Interviewer: The target is alpha-1,6-mannosyl-glycoprotein 6-beta-N-acetylglucosaminyltransferase, or possibly one domain of it: MPYEFTCEGVLQRINAFIEKQDFCHGQVMWPPLSALQVKLAEPGQSCKQVCQEKQLICEPSFFQHLNKDKDLLKYEVTCQSSEMAKDIVVPSFDPKNKHCVFQGDLLLFSCAGAHPRHRRICPCRDFIKGQVALCKDCL

The starting design is a 67-residue minibinder: HRMTEAQRVVAVELLEDIEPIAQARFGPSGQDRRDLEAAKRAVRRGEPDAEAIAARVLRELVRRIHQ

The predicted pose of the binder on its target:
Amino acid sequence: MPYEFTCEGVLQRINAFIEKQDFCHGQVMWPPLSALQVKLAEPGQSCKQVCQEKQLICEPSFFQHLNKDKDLLKYEVTCQSSEMAKDIVVPSFDPKNKHCVFQGDLLLFSCAGAHPRHRRICPCRDFIKGQVALCKDCL
Amino acid sequence: HRMTEAQRVVAVELLEDIEPIAQARFGPSGQDRRDLEAAKRAVRRGEPDAEAIAARVLRELVRRIHQ
């Protein structure tokens, strides 16, 4: 079933919430980064929504790979300015000012929530039945 | 200590995300559903002990998933 192959990512986020730190130290092995598909949500649209419209799943464990201006160059987002915020709706992009807002608290990455004026920068992935992420140090 | 609104949103998301994992592993459980709903309610209301309640419910389910 769909949830079986995504469980490590969810359990990693849960354990980080419980322990208030990332115990995996960037050793998340699943889903593989090659599954990442970046979508920009419209203002008022959550990452969950934009991924679902493309028949993809929002993968919050991938937000860390979208949290710097260098990370966004290959996705046609050019940040002329940037700042950090502690908010569920970042990373986000203001296309009018080419201003990027990045996450200052890694525990706040979320596929939920919509920015009223910015486009959220959203980590989607395809659905791959039977794949299981294995990060035992987080569990 | 009290969670911020952003932290409450994430906590509810995690409580929602673990339920289908637990159901896939153990089948439906009325007790797990009641525990998860009570935790989400405490988080949404901003109760002072909501973070501890959510963490306790999540920790127990994670422990069982790994048995």

How does it sit?

Designer: Helices 1 and 3 face the target. Binder A11, L14, I18, A54 and L58 cover a helical patch around target I14, F17 and I18, while binder A6 and V10 meet target L108. Binder E13 and D17 form salt bridges with target R13, and binder E51 with target K20. All structures and changes in binding here are computed, not measured.

Interviewer: Does I18V+I21Q+E51P+A55K make a better or a worse binder?

Designer: A far worse one, by prediction, with no reliable pose. Binder I18 and I21 lose hydrophobic character beside target I14 and V10, and proline removes the salt bridge to target K20 and may disrupt helix 3. No single substitution can be blamed.

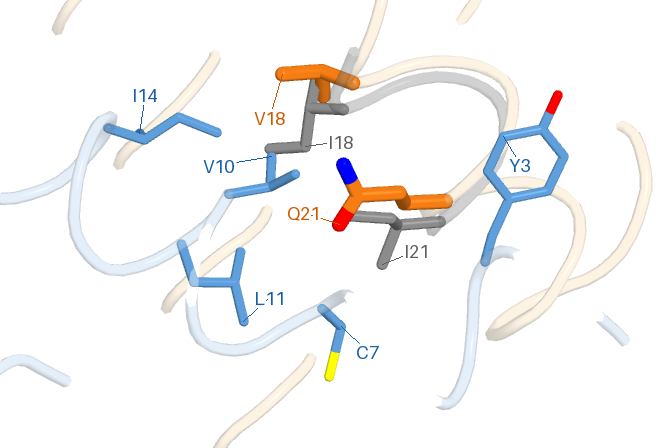
I21Q and I18V overlaid on the earlier pose near target V10 and I14, with old side chains gray, new ones orange and target residues blue. In every panel, a dashed line is a polar contact in that particular model; some don't hold up in repeat predictions, and the text doesn't count them.

Interviewer: Does L14Q tend to improve or spoil binding?

Designer: It is predicted to spoil it, leaving the pose uncertain. Binder L14 nestles against target R13, I14 and F17, where a polar amide is probably costly to bury.

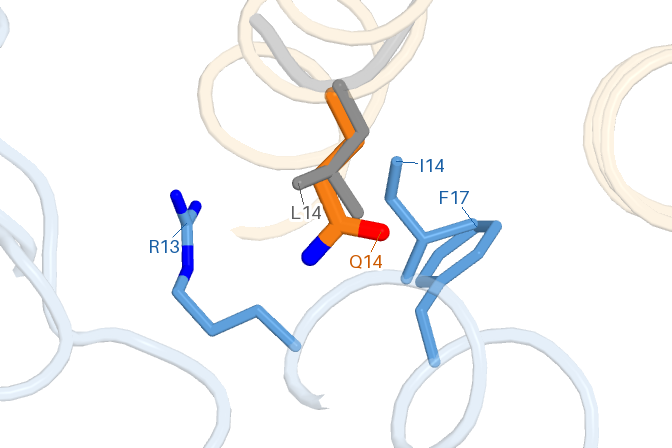
L14Q beside target R13, I14 and F17.

Interviewer: Good or bad for binding: I65L?

Designer: Good, in the prediction, so this mutant becomes the current lead. Isoleucine rests on target L11, whereas leucine only grazes target L11 and L134. Those lighter contacts don't explain the gain.

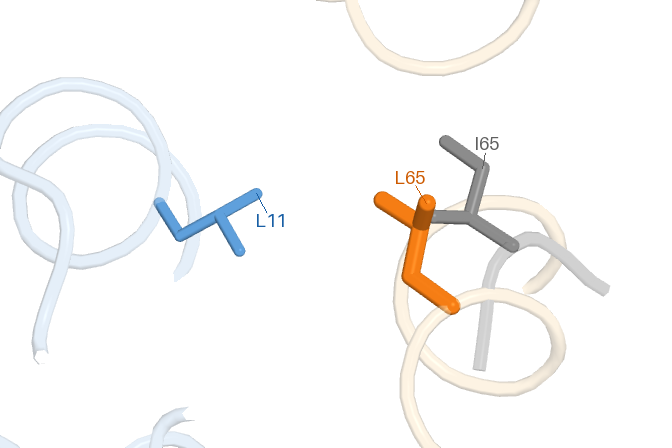
I65L beside target L11.

Interviewer: How does A6W alter recognition of the target?

Designer: Predicted recognition worsens. Tryptophan keeps alanine's contact with target L108 and adds target D87 and I88, but binder R59 loses a salt bridge that the current lead makes with target E19. The bulk may disturb the fit elsewhere.

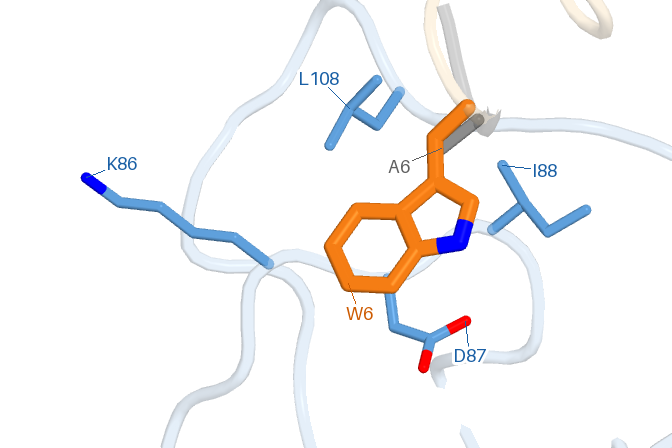
A6W near target D87, I88 and L108.

Interviewer: Is the binder better or worse with A6T?

Designer: Far worse, as modelled, with no dependable pose. Threonine's polar, branched side chain may suit both the helix and target L108 poorly. Size alone cannot be the reason, since tryptophan costs less.

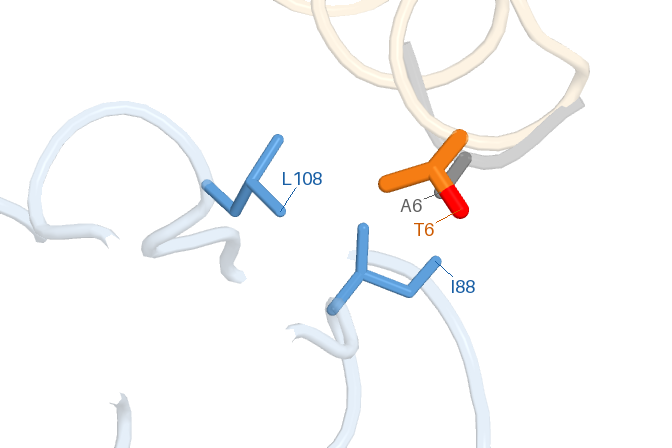
A6T near target I88 and L108.

Interviewer: Would A6I+E13T+R25M+H66F improve binding or spoil it?

Designer: It is expected to spoil it badly, and the placement becomes unclear. In the current lead, binder E13 hydrogen-bonds to target S110 and the backbone of target C111. Threonine may be too short for that, but the other substitutions could also contribute.

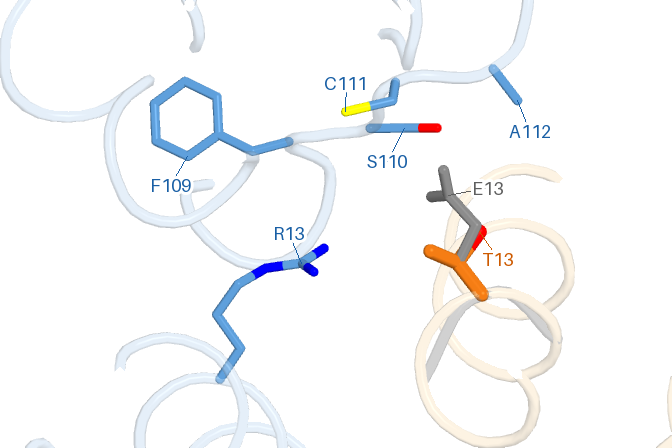
E13T overlaid on the earlier pose near target S110 and C111.

Interviewer: Is R25I good or bad?

Designer: Neither, by prediction, so it isn't kept. Arginine brushes target V132, while isoleucine settles against target L134. Binder R59 also loses its salt bridge to target E19, perhaps offsetting the new packing.

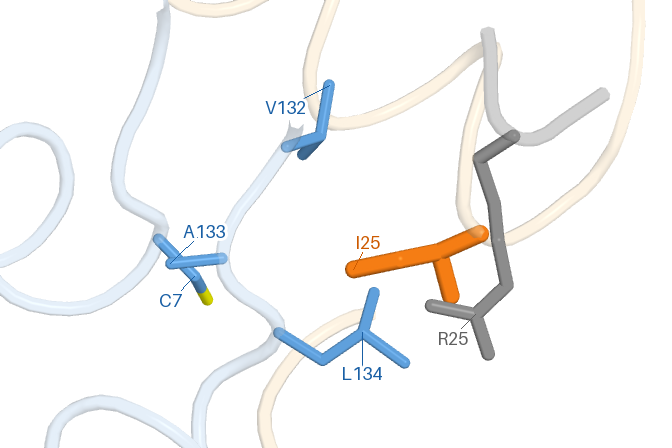
R25I near target V132 and L134.

Interviewer: What does Q7V do to recognition?

Designer: Modelled recognition worsens. Glutamine skims target L108, and valine adds only a faint touch on target F17. Meanwhile binder A54 loses its packing against that ring, which may matter more.

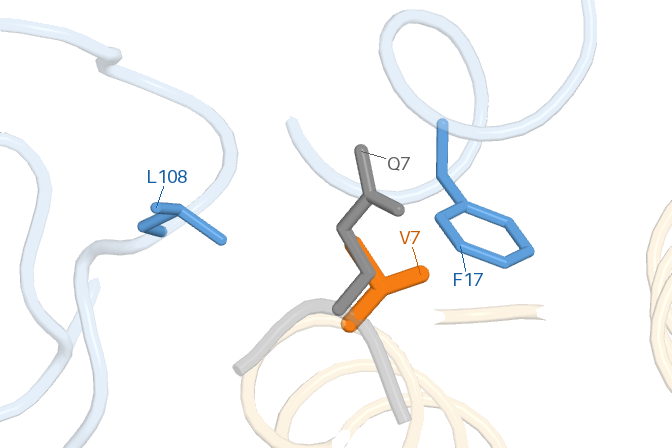
Q7V near target F17 and L108.

Interviewer: Does I21S+R25F+L58E+L65R give a better or a worse binder?

Designer: A much worse predicted binder, without a credible pose. Binder I21, L58 and L65 all turn polar or charged. Glutamate facing target I14, F17 and I18 is a plausible culprit, though its effect isn't isolated.

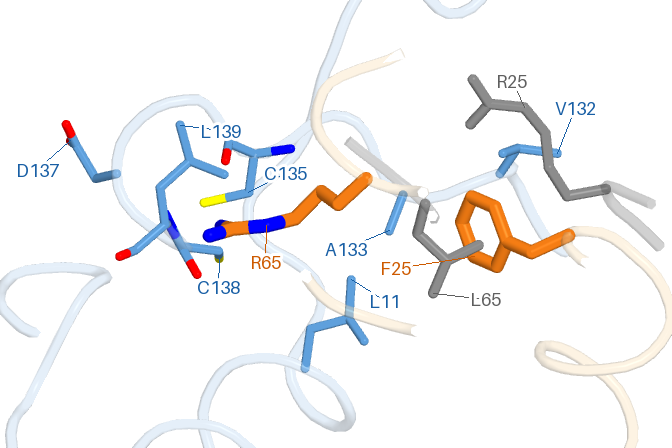
L65R and R25F overlaid on the earlier pose near target L11 and V132.

Interviewer: Does Q7N+E13R+I18V+L58M help or harm binding?

Designer: The prediction is severe harm, with no trustworthy placement. Arginine cannot accept hydrogen bonds as binder E13 does, and brings positive charge near target R13. Binder I18 and L58 also change against target I14, so the cause stays open.

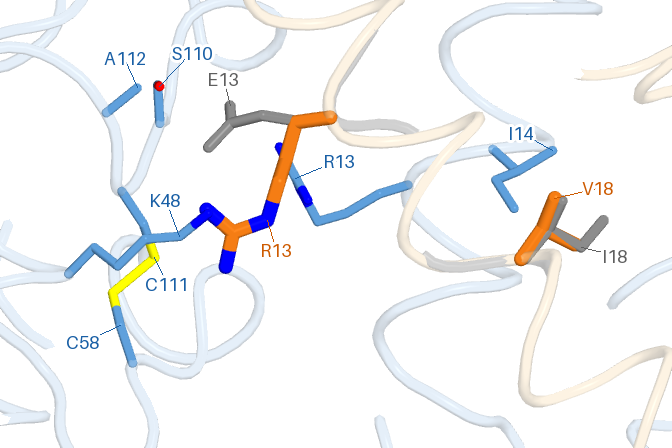
E13R and I18V overlaid on the earlier pose near target R13, I14 and S110.

Interviewer: Good or bad: R25W+E51D+A55W+L65K?

Designer: Very bad, as computed, and no clear pose emerges. Aspartate shortens the reach toward target K20, tryptophan may crowd target F17 and I18, and lysine puts charge near target L11. Any of the substitutions could contribute.

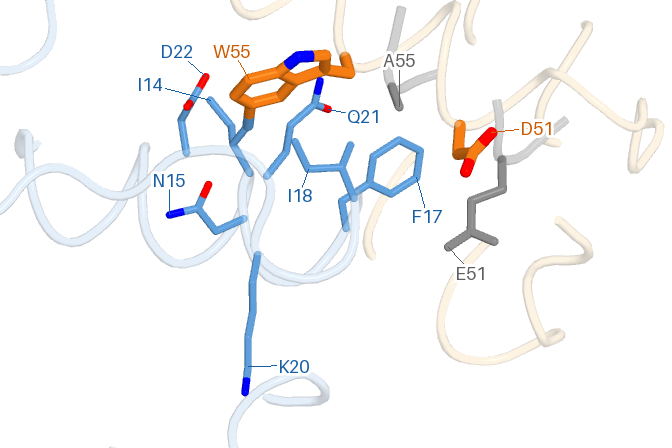
A55W and E51D near target F17, I18 and K20.

Interviewer: How does H66F affect recognition?

Designer: Predicted recognition is essentially unchanged, and the current lead stays. Histidine lies against target L139, while phenylalanine meets target F5, T6 and L134. The ring finds different partners without an evident advantage.

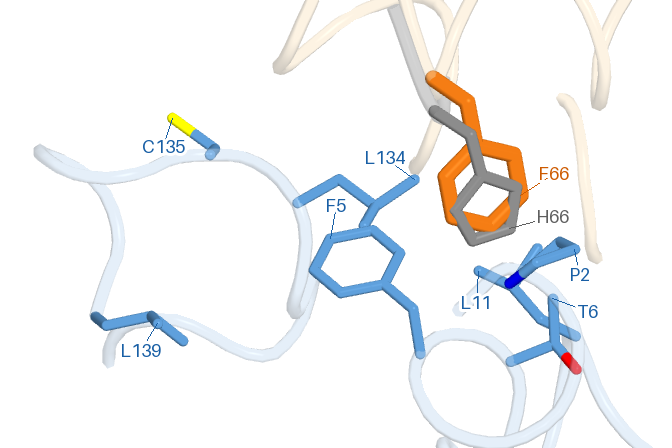
H66F near target F5, T6, L134 and L139.

Interviewer: Is I18W a better or a worse binder?

Designer: Worse, by prediction. Tryptophan keeps isoleucine's contact with target I14 and adds target V10, and binder I21 gains target F5. The extra contacts don't account for the decline; the large ring may fit awkwardly.

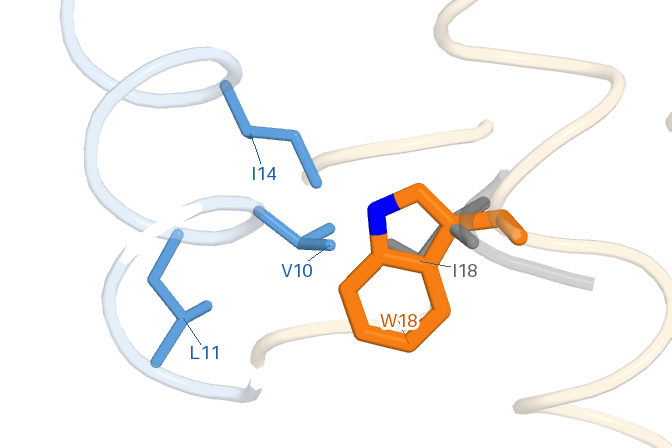
I18W beside target V10 and I14.

Interviewer: Does L58A tend to improve binding or spoil it?

Designer: It is predicted to spoil it greatly. Leucine spans target I14, F17 and I18, but alanine reaches only the first. The pose shifts, and binder V10 picks up target F17 as binder A54 loses it. Leucine's reach appears to anchor helix 3.

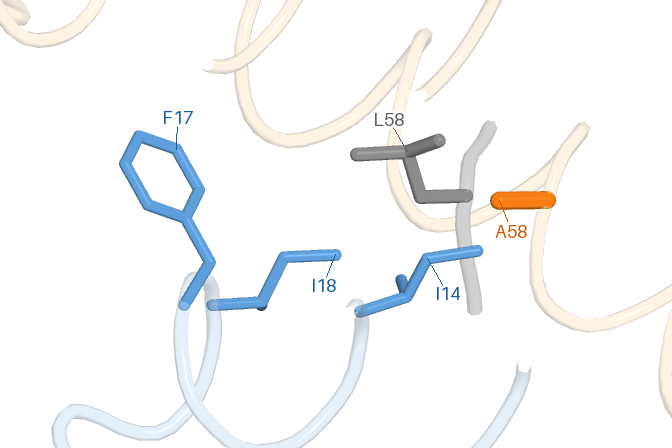
L58A facing target I14, F17 and I18.

Interviewer: Is A55I good or bad for binding?

Designer: Very good, as modelled, making this mutant the current lead. Alanine scarcely reaches target F17 and I18, whereas isoleucine sits firmly against both. It probably fills spare room and shields more hydrophobic surface from water.

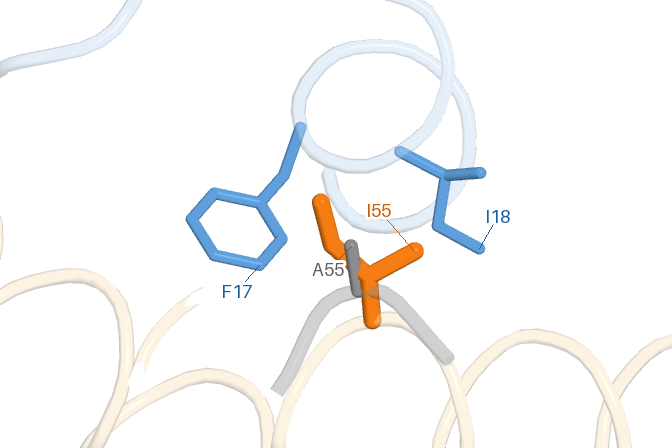
A55I beside target F17 and I18.

Interviewer: How does H66L change recognition?

Designer: Predicted recognition worsens sharply. In the current lead, histidine now rests on target P2 and Y3, and leucine trades those for target L139. A ring may suit this setting better, though that hardly explains so large a drop.

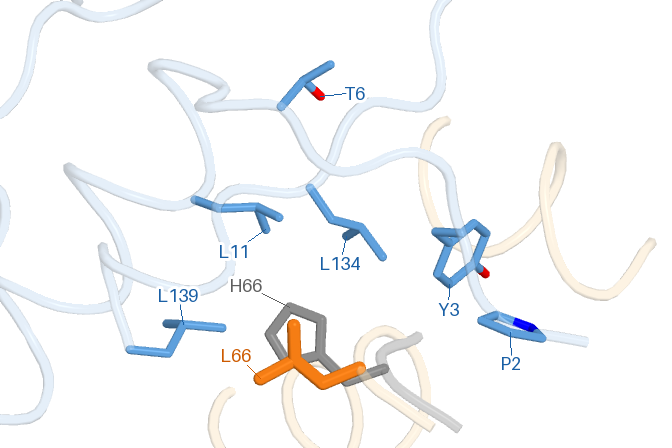
H66L near target P2, Y3 and L139.

Interviewer: Does R8Q+R63I+L65I+H66L make the binder better or worse?

Designer: Better, by prediction, and it becomes the current lead. Binder I63 packs against target Y3, where arginine had no lasting contact, and position 8 has none before or after. Binder I65, the original residue restored, and L66 both graze target L11. Binder D17 gains target V10, while binder I21 loses target V132. No substitution earns the credit alone, and H66L's effect evidently depends on its company.

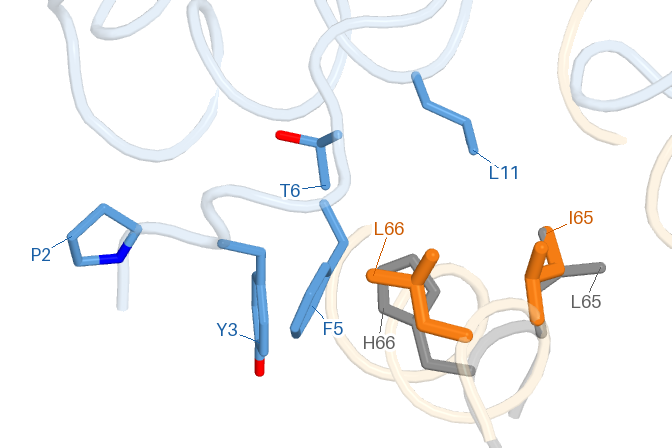
H66L and L65I near target Y3, T6 and L11.

Interviewer: Would E13W improve or spoil binding?

Designer: It is expected to spoil it severely, with no convincing pose left. Tryptophan is bulky and cannot reproduce glutamate's hydrogen bonds to target S110 and C111, which suggests those bonds help position helix 1.

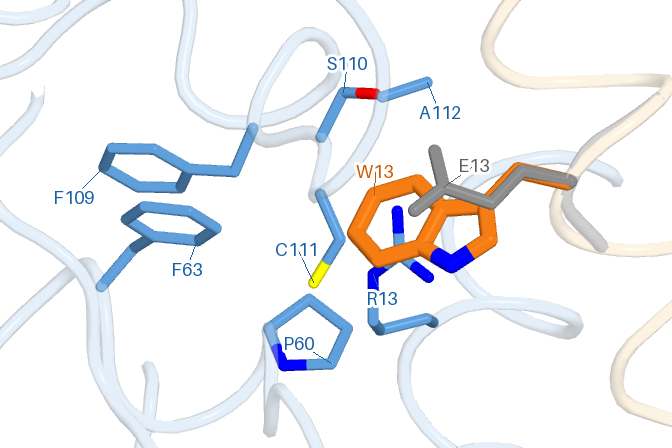
E13W overlaid on the earlier pose near target R13, S110 and C111.

Interviewer: Good or bad for binding: P20Y?

Designer: Very bad, in the prediction. Neither proline nor tyrosine holds a steady contact with the target, so contacts offer no explanation. Proline may help shape helix 1.

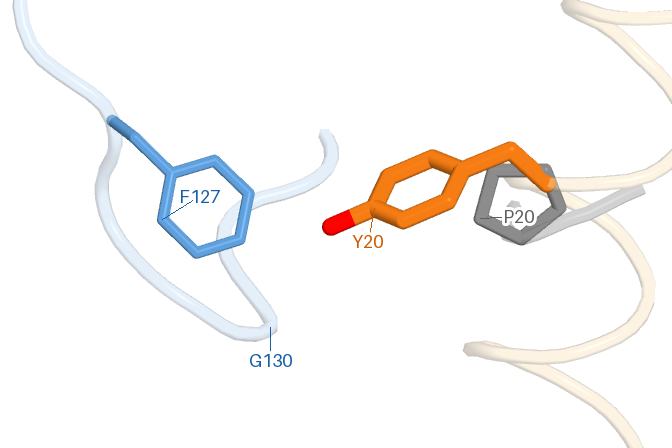
P20Y with target F127 and G130.

Interviewer: Which design comes out best overall?

Designer: The one carrying R8Q+A55I+R63I+H66L, which has a confidently modelled interface and is predicted to bind far better than the start: HRMTEAQQVVAVELLEDIEPIAQARFGPSGQDRRDLEAAKRAVRRGEPDAEAIAIRVLRELVIRILQ

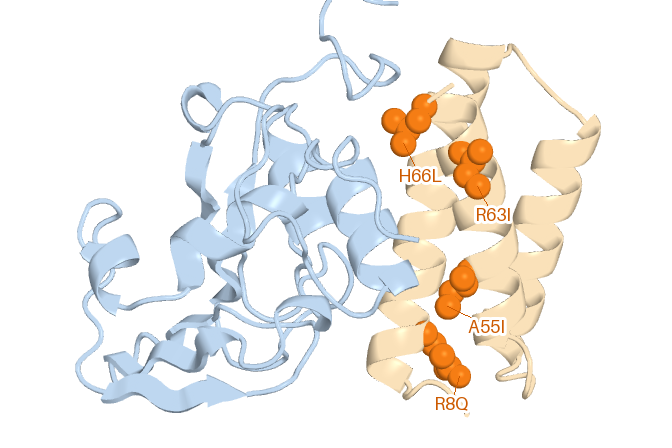
The final complex, with the target pale blue, the binder pale orange and side chains that differ from the start as orange spheres.

Interviewer: What does this target want from a binder?

Designer: The predictions favor medium-sized aliphatic side chains over target I14, F17 and I18: leucine at binder positions 14 and 58, and isoleucine at 18 and 55. They also favor alanine at binder position 6 beside target L108, glutamate at 13 for the target loop at S110 and C111, and keeping binder P20. Binder E51 and R59 flank the patch with salt bridges to target K20 and E19, though neither is tested alone. The end of helix 3 is best judged as a combination.

They disfavor a polar residue at binder position 14, shrinking 58, threonine at 6, and tryptophan at 6, 13 or 18. Extra contacts alone are not enough: the clearest predicted gain comes from filling out the central hydrophobic patch with a side chain that fits.